The target was a HigA family addiction module antidote protein from Pseudomonadota, or possibly one domain of it.

Target sequence: MATVAHHPGEVLAQQLEAVGVSPTELARQLDVPANRITQIVKGKRGITGDSALRLAHWFGNEPHFWMDLQARYDLNLAEAESGQAIRALPTGPSARRHKTNKHVQGA

Starting nanobody (VHH), numbered sequentially along the chain: QVQLVESGGGLVQPGGRLRLSCAASGFTSSGIMIQWYRQSPGTERELVAAIILSLGLTDYGDSVKGRFTISRDNAKTTVYLEMNSLKPEDTATYYCSAQANGRRYWGRGTQVTVSS

Here is the predicted structure of the unmutated complex.
């Protein structure tokens, strides 16, 4: 089965392998508990803003890179779980300007 | 041995275009993040763009979003930086960079000059 929606931890795991640094050693260098990094790598913990800042500093990229990965994953998961039901809910006044004459009713 | 070789720099007029190339070799993993940095005299190096070779995931500095595009070839050995709508403020030495073996590697750099 192809994995399309990647947990941010998969990206982090690939980067650590590429650089040759273990999750535990990264945690030591980032001054965080080892299980924060190991749980992210395993897909059991999300990337918070604090983690994104530390990762971006270490990798030399933008904090938003890590936060965008998390946001994409969160939206993909929510869409898969609830997307159809959510689209059946009513829209606010501004959103209705983009629809036809018909009113959108709540679920 | 890790090597990063930039090419494609030059002199262009404002509003012009350039394409930079970074040939990357000697990496043991396709998961390498390749980054473009730039530096003007008297400033610190600034992140311009990044790409994870294996995934094609990209990242951009705020000053270049919408104007620059980073990409890779199918063999994942060359990274490109397409620079459009160039401004005098984009004048800098552009460096290709990557981390491997617990350290960061840099190319020699290529000069981009946008004359007003």
């Amino acid at each position: 089965m192809a994995t399309v929606a990647h947990h941010p931890g998969e990206v982090l795991a690939q980067q650590l392998e590429a650089v040759g640094v273990s999750p535990t050693e990264l945690a030591r260098q980032l001054d965080v508990p080892a299980n924060r990094i190991t749980q992210i790598v395993k897909g059991k913990r999300g990337i918070t803003g604090d983690s994104a800042l530390r990762l971006a500093h270490w990798f030399g990229n933008e904090p938003h890179f890590w936060m965008d990965l998390q946001a994409r994953y969160d939206l993909n998961l929510a869409e898969a779980e609830s997307g159809q039901a959510i689209r059946a809910l009513p829209t606010g006044p501004s959103a209705r300007r983009h629809k036809t004459n018909k009113h959108v009713q709540g679920a | 041995q890790v090597q990063l070789v930039e090419s494609g720099g030059g002199l262009v007029q404002p509003g012009g275009r350039l394409r930079l190339s970074c040939a990357a070799s000697g990496f043991t993993s396709s998961g390498i993040m390749i980054q473009w940095y730039r530096q003007s005299p008297g400033t610190e190096r600034e992140l311009v763009a990044a790409i994870i070779l294996s995934l094609g995931l990209t990242d951009y500095g705020d000053s270049v979003k919408g104007r620059f595009t980073i990409s890779r070839d199918n063999a994942k050995t060359t990274v490109y930086l397409e620079m459009n709508s160039l401004k005098p403020e984009d004048t800098a030495t552009y460096y290709c960079s990557a981390q491997a073996n617990g350290r960061r590697y840099w190319g020699r750099g290529t000069q981009v000059t946008v004359s007003s």

All structures and effects on binding described here were computed, and none was tested by experiment.

The first design combined M33S and D59Q, and its predicted interface was far worse than that of the starting nanobody. In CDR1, binder Met33 had packed against target Gln15 and Phe65. In CDR2, binder Asp59 had hydrogen-bonded to the backbone of target Glu62 and rested against Glu62 and Phe65. Serine offers much less packing surface, and glutamine is longer than aspartate and uncharged. Either could have been costly, but the variant could not be placed reliably on the target, and neither mutation was made alone.

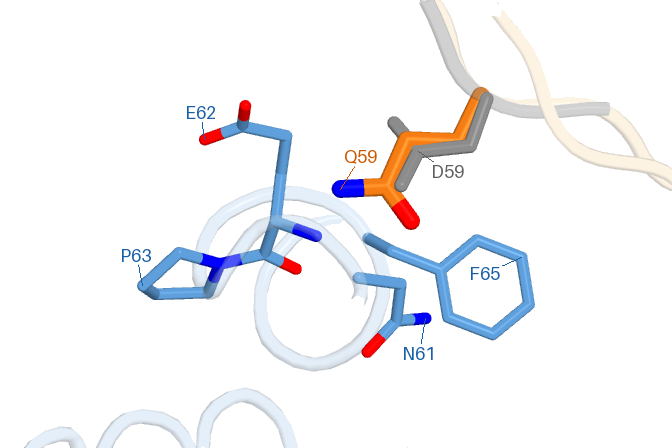
D59Q overlaid on the earlier pose near target Asn61, Glu62 and Phe65, with the old side chain gray, the new one orange and target residues blue. Dashes in these pictures mark polar contacts in a single prediction; the description keeps to bonds found in a majority of the models.

With the starting nanobody still the best design so far, L57H lowered predicted affinity. Binder Leu57, in CDR2, had only grazed target Val11, Phe65, Leu69 and Arg72. That patch is mostly hydrophobic and may suit leucine better than a polar ring, although the position of the histidine remained uncertain.

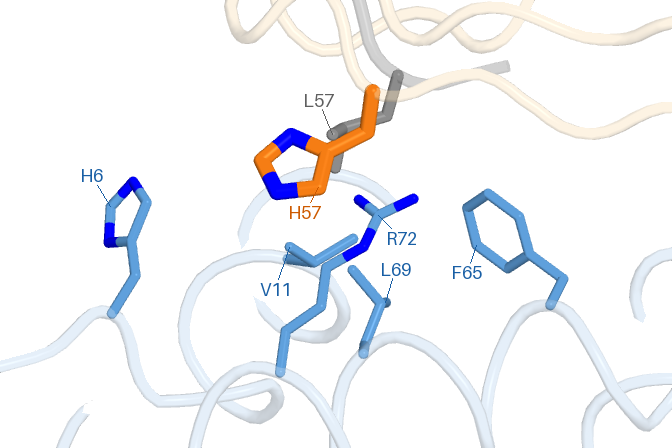
L57H with target Val11, Phe65, Leu69 and Arg72.

The predicted affinity of the S29V variant came out behind that of the best design so far. Binder Ser29, in CDR1, had packed on Ala18 in a target helix. Valine might seem a natural partner for alanine, but it adds a branch and removes a hydroxyl. No dependable model of the complex emerged to show whether either change mattered.

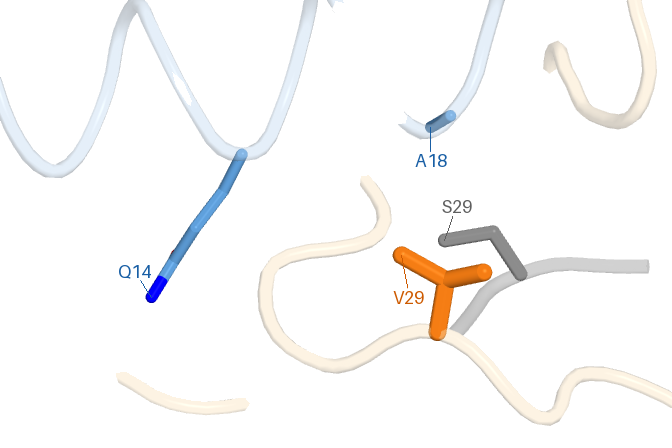
S29V with target Gln14 and Ala18.

For D59L, predicted binding was lower than for the best design so far. Leucine resembles aspartate in shape and could in principle pack on target Phe65, but its side chain cannot hydrogen-bond to the Glu62 backbone. The variant's placement was unresolved, yet the outcome suggested that hydrophobic surface was no substitute for binder Asp59.

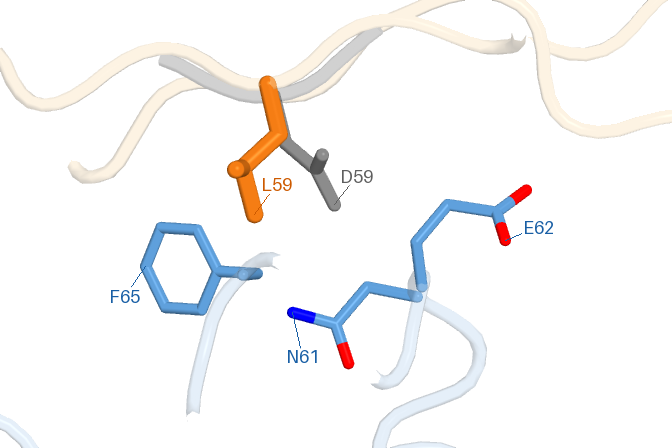
D59L overlaid on the earlier pose, with target Asn61, Glu62 and Phe65.

Pairing S29T with T58L gave a predicted interface that was likely worse than that of the best design so far. Binder Ser29 had lain against target Ala18, while binder Thr58, in CDR2, had just brushed target Phe65. Threonine kept the hydroxyl at position 29 but branched like valine, and leucine made position 58 larger and nonpolar. The new contacts were uncertain, and the two effects could not be separated.

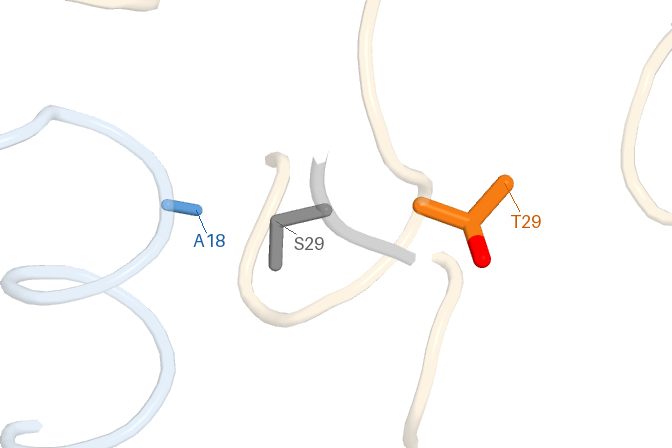
S29T overlaid on the earlier pose, with target Ala18.

With the best design so far as the baseline, L57M reduced predicted affinity. Methionine preserved the hydrophobic character of binder Leu57 beside target Val11, Phe65 and Leu69, but gave no trustworthy pose. Since histidine had also fared worse, the compact, branched shape of leucine may have mattered despite its light contact.

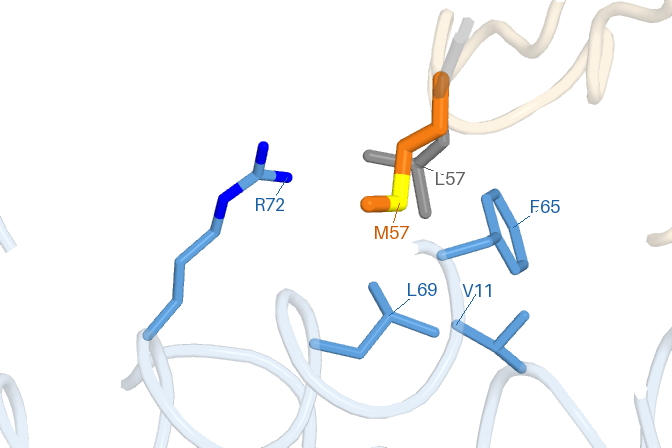
L57M with target Val11, Phe65, Leu69 and Arg72.

The modeled affinity of the variant carrying I52Y and D59K came out far behind that of the best design so far. Binder Ile52, in CDR2, had packed on target Gln15 and Phe65, where a tyrosine ring would probably need more room. Lysine replaced the short, acidic binder Asp59 with a long, basic chain. Both mutations altered the surface facing Phe65, and with the binding geometry unresolved, neither could be singled out.

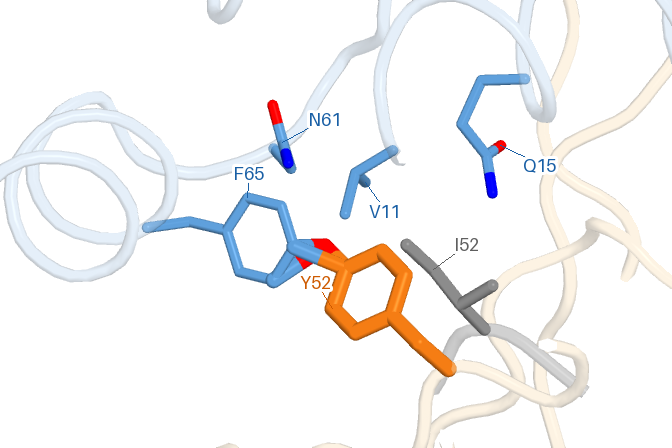
I52Y with target Val11, Gln15, Asn61 and Phe65.

For S29K, expected binding was lower than for the best design so far. Lysine brought a positive charge near target Glu17, but no reliable model supported a salt bridge. Valine and lysine share little except being larger than serine, which hinted that the binder needed a small residue against target Ala18.

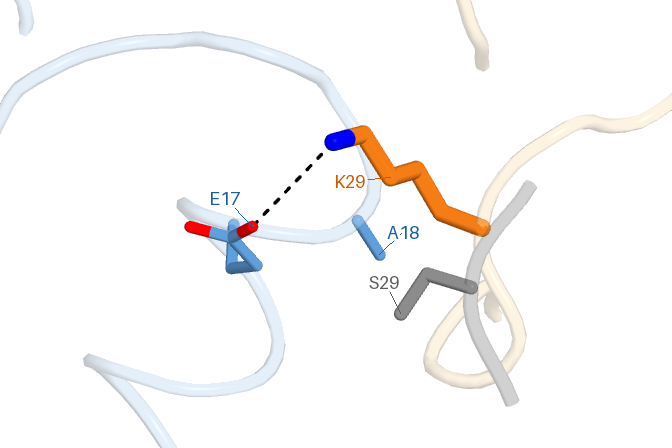
S29K with target Glu17 and Ala18.

The interface predicted for L55M with R104E was likely poorer than that of the best design so far. Binder Leu55, in CDR2, had packed on target Gln14, and binder Arg104, in CDR3, had hydrogen-bonded to the backbone of target Phe59. Methionine remained nonpolar, whereas glutamate cannot donate a hydrogen bond to a backbone carbonyl as arginine can. Losing that bond was a plausible cost, but the pose was uncertain and the mutations were only assessed together.

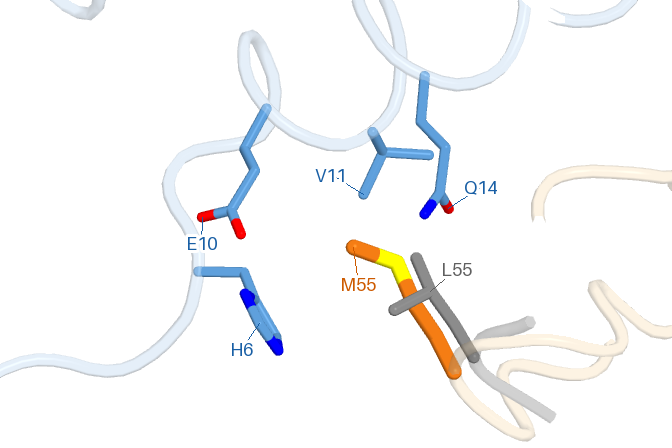
L55M with target Glu10, Val11 and Gln14.

Relative to the best design so far, D59E lowered predicted affinity. Glutamate retained the charge of binder Asp59 and added only one methylene group, yet the complex could not be modeled with confidence. Charge alone therefore seemed insufficient, and the bond to the target Glu62 backbone may have depended on the exact reach of aspartate.

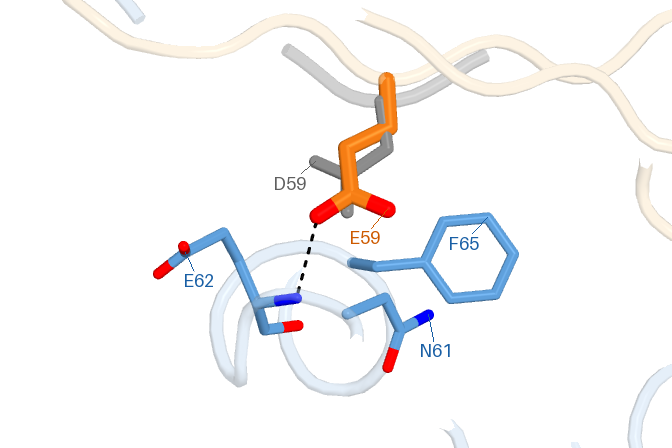
D59E with target Asn61, Glu62 and Phe65.

The computed affinity of the variant with S29A and R104V fell behind that of the best design so far. Alanine kept binder position 29 small beside target Ala18 but lacked the hydroxyl, and valine had no side-chain donor to replace the bond from binder Arg104 to the target Phe59 backbone. No firm pose was obtained. Both designs that replaced Arg104 had now fared worse, though each carried a second mutation.

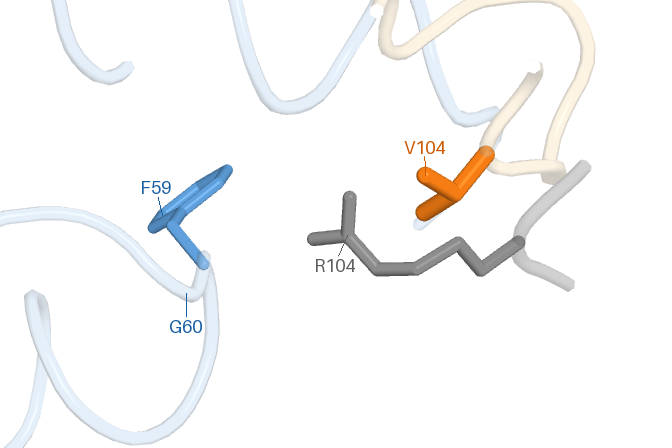
R104V with target Phe59 and Gly60.

For I32L together with A100N, predicted binding was lower than for the best design so far. Binder Ile32, in CDR1, had made only marginal contact with target Gln15 and Ala18, as had binder Ala100, in CDR3, with Ala18 and Val19. One mutation shifted a branch point and the other added a polar amide. These faint contacts did not explain the outcome, and the variant's own were undetermined.

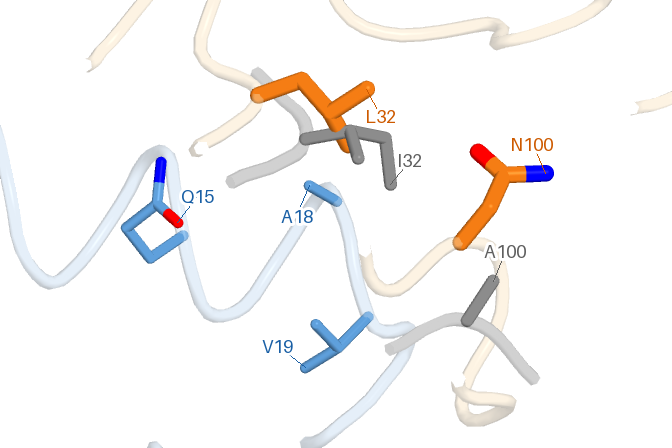
I32L and A100N with target Gln15, Ala18 and Val19.

D59R gave a predicted interface far worse than that of the best design so far. A positive residue might look attractive near target Glu62, but binder Asp59 had been bonded to that residue's backbone, presumably as an acceptor. Arginine is a donor and much bulkier. Although its placement was unreliable, this single mutation showed how sensitive the prediction was to position 59.

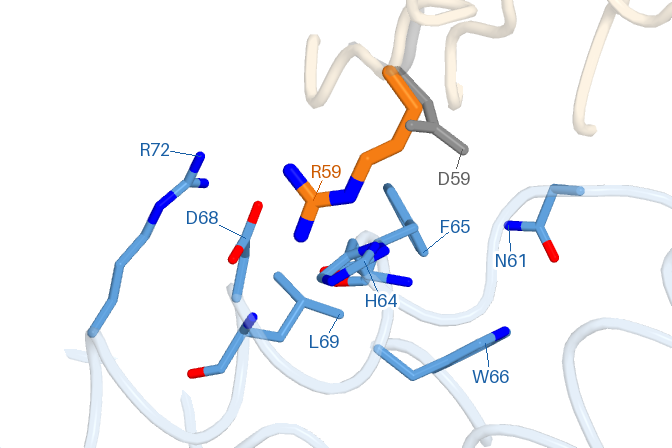
D59R overlaid on the earlier pose, with target Asn61, His64, Phe65, Asp68 and Arg72.

With the best design so far as the baseline, L55Q and Q99M together raised predicted affinity by a large margin. Where binder Leu55 had only packed on target Gln14, Gln55 formed a hydrogen bond with it. In CDR3, binder Gln99 had packed on target Val19, and Met99 kept that contact while also reaching Trp58. Each mutation thus appeared to match its surroundings, with an amide facing an amide and a flexible nonpolar chain facing a hydrophobic patch. The gain came even though binder Ile52 no longer packed on target Phe65, and it could not be divided between the two mutations. Both were carried forward.

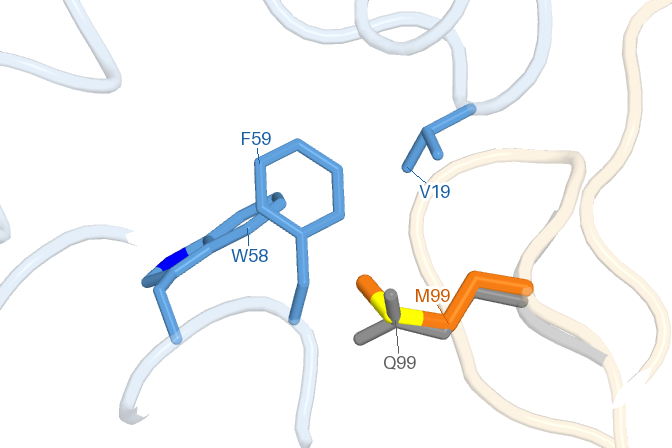
Q99M with target Val19, Trp58 and Phe59.

The predicted affinity of the N101R variant, set against this new best design so far, came out ahead. Binder Asn101, in CDR3, had formed a backbone-to-backbone hydrogen bond with target Val19, and Arg101 kept it without adding a side-chain contact. Elsewhere, binder Asp59 gained a hydrogen bond to target Asn61. This may have reflected a small adjustment of the whole interface, since the local contacts did not explain the improvement. N101R was retained alongside L55Q and Q99M.

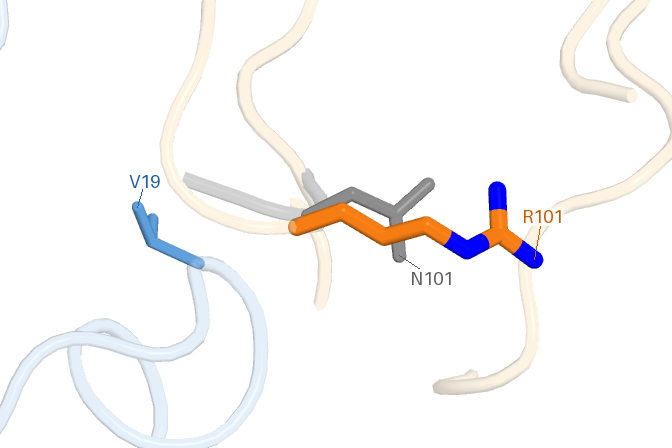
N101R with target Val19.

For D59P, predicted binding was far lower than for the best design so far. Binder Asp59 now bonded to both target Asn61 and the Glu62 backbone, while packing on Glu62 and Phe65. The proline side chain can make neither bond, and its ring constrains the binder's backbone. Either effect could have contributed, as the variant had no well-defined pose.

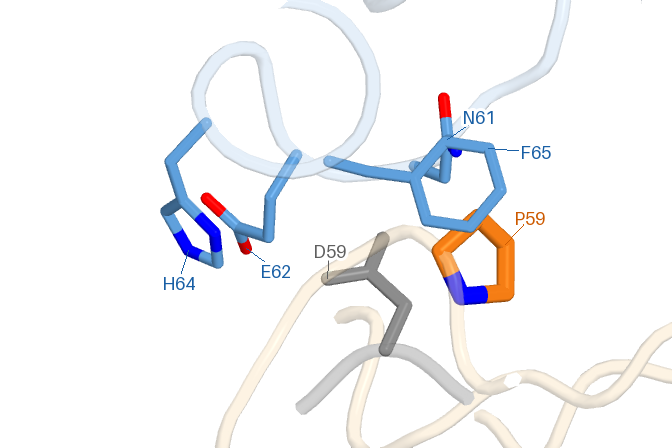
D59P overlaid on the earlier pose, with target Asn61, Glu62, His64 and Phe65.

The modeled interface for D59N with R101L was far poorer than that of the best design so far. Asparagine kept the size of binder Asp59 but lost its charge and exchanged an acceptor for a donor beside target Asn61 and Glu62. Leucine could in principle keep the backbone bond to target Val19, but it removed the arginine that had just helped. The result fitted a need for aspartate, though the uncertain pose and paired mutations left the cause open.

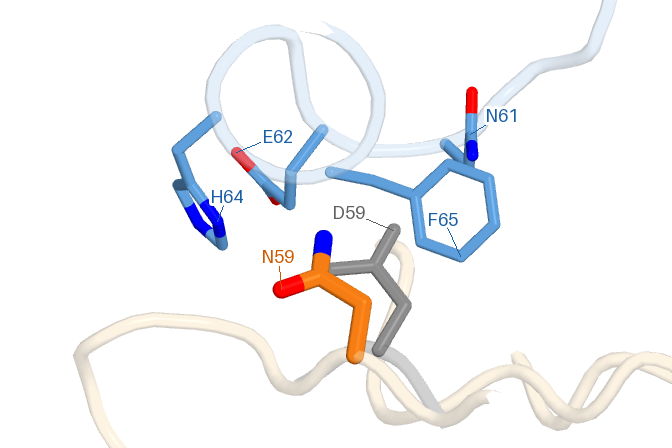
D59N overlaid on the earlier pose, with target Asn61, Glu62, His64 and Phe65.

Against the best design so far, S30D kept predicted affinity at about baseline. Neither serine nor aspartate at this CDR1 position made a consistent contact with the target, which probably explained why the added charge mattered so little. The mutation was not carried forward.

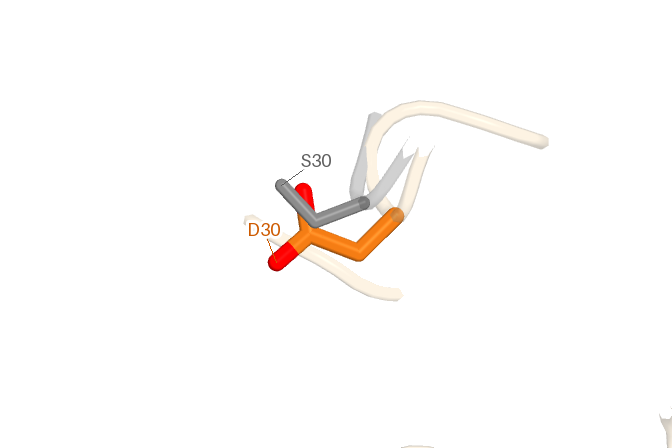
S30D, with no target residue close enough to be drawn.

The best design overall carried L55Q, Q99M and N101R. Its predicted binding was far better than that of the starting nanobody, although confidence in its modeled interface was only moderate.

Final sequence: QVQLVESGGGLVQPGGRLRLSCAASGFTSSGIMIQWYRQSPGTERELVAAIILSQGLTDYGDSVKGRFTISRDNAKTTVYLEMNSLKPEDTATYYCSAMARGRRYWGRGTQVTVSS

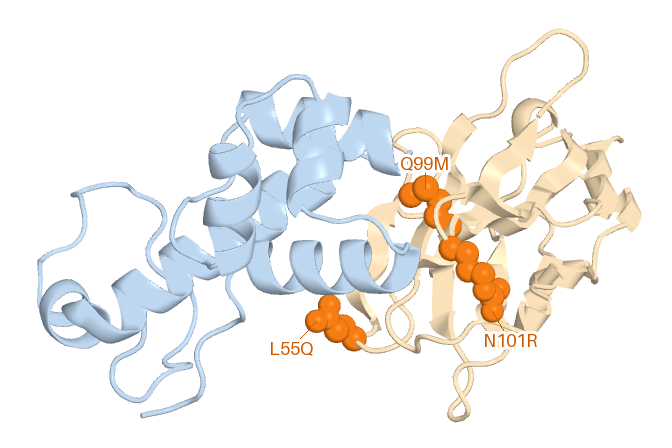
The final complex, with the target pale blue, the binder pale orange and the side chains that differ from the start as orange spheres.

The predictions favored a binder that combined backbone hydrogen bonds with nonpolar packing. The target stretch from Phe59 to Glu62 was held by binder Gln35, Tyr37, Arg104 and Asp59, all bonding to its backbone, with framework Leu47 packed alongside. On the target helix, binder Ser54 and Gln55 bonded to Gln14, the Gly31 backbone bonded to Gln15, Met33 and Ile52 packed on Gln15, and Ser29 rested on Ala18. The backbones of binder Arg101 and Gly102 held target Val19. Binder Met99 covered target Val19, Trp58 and Phe59, while binder Leu57 now packed on Val11 and Phe65.

In side-chain terms, the predictions favored aspartate at binder position 59, serine at 29, leucine at 57 and arginine over asparagine at 101. They also favored polar glutamine at 55 and nonpolar methionine at 99 as a pair and, less certainly, a long hydrogen-bond donor at 104. They argued against enlarging Ser29, against treating Leu57 as freely replaceable, and above all against changing Asp59, where every substitution tried, even glutamate, was accompanied by weaker predicted binding.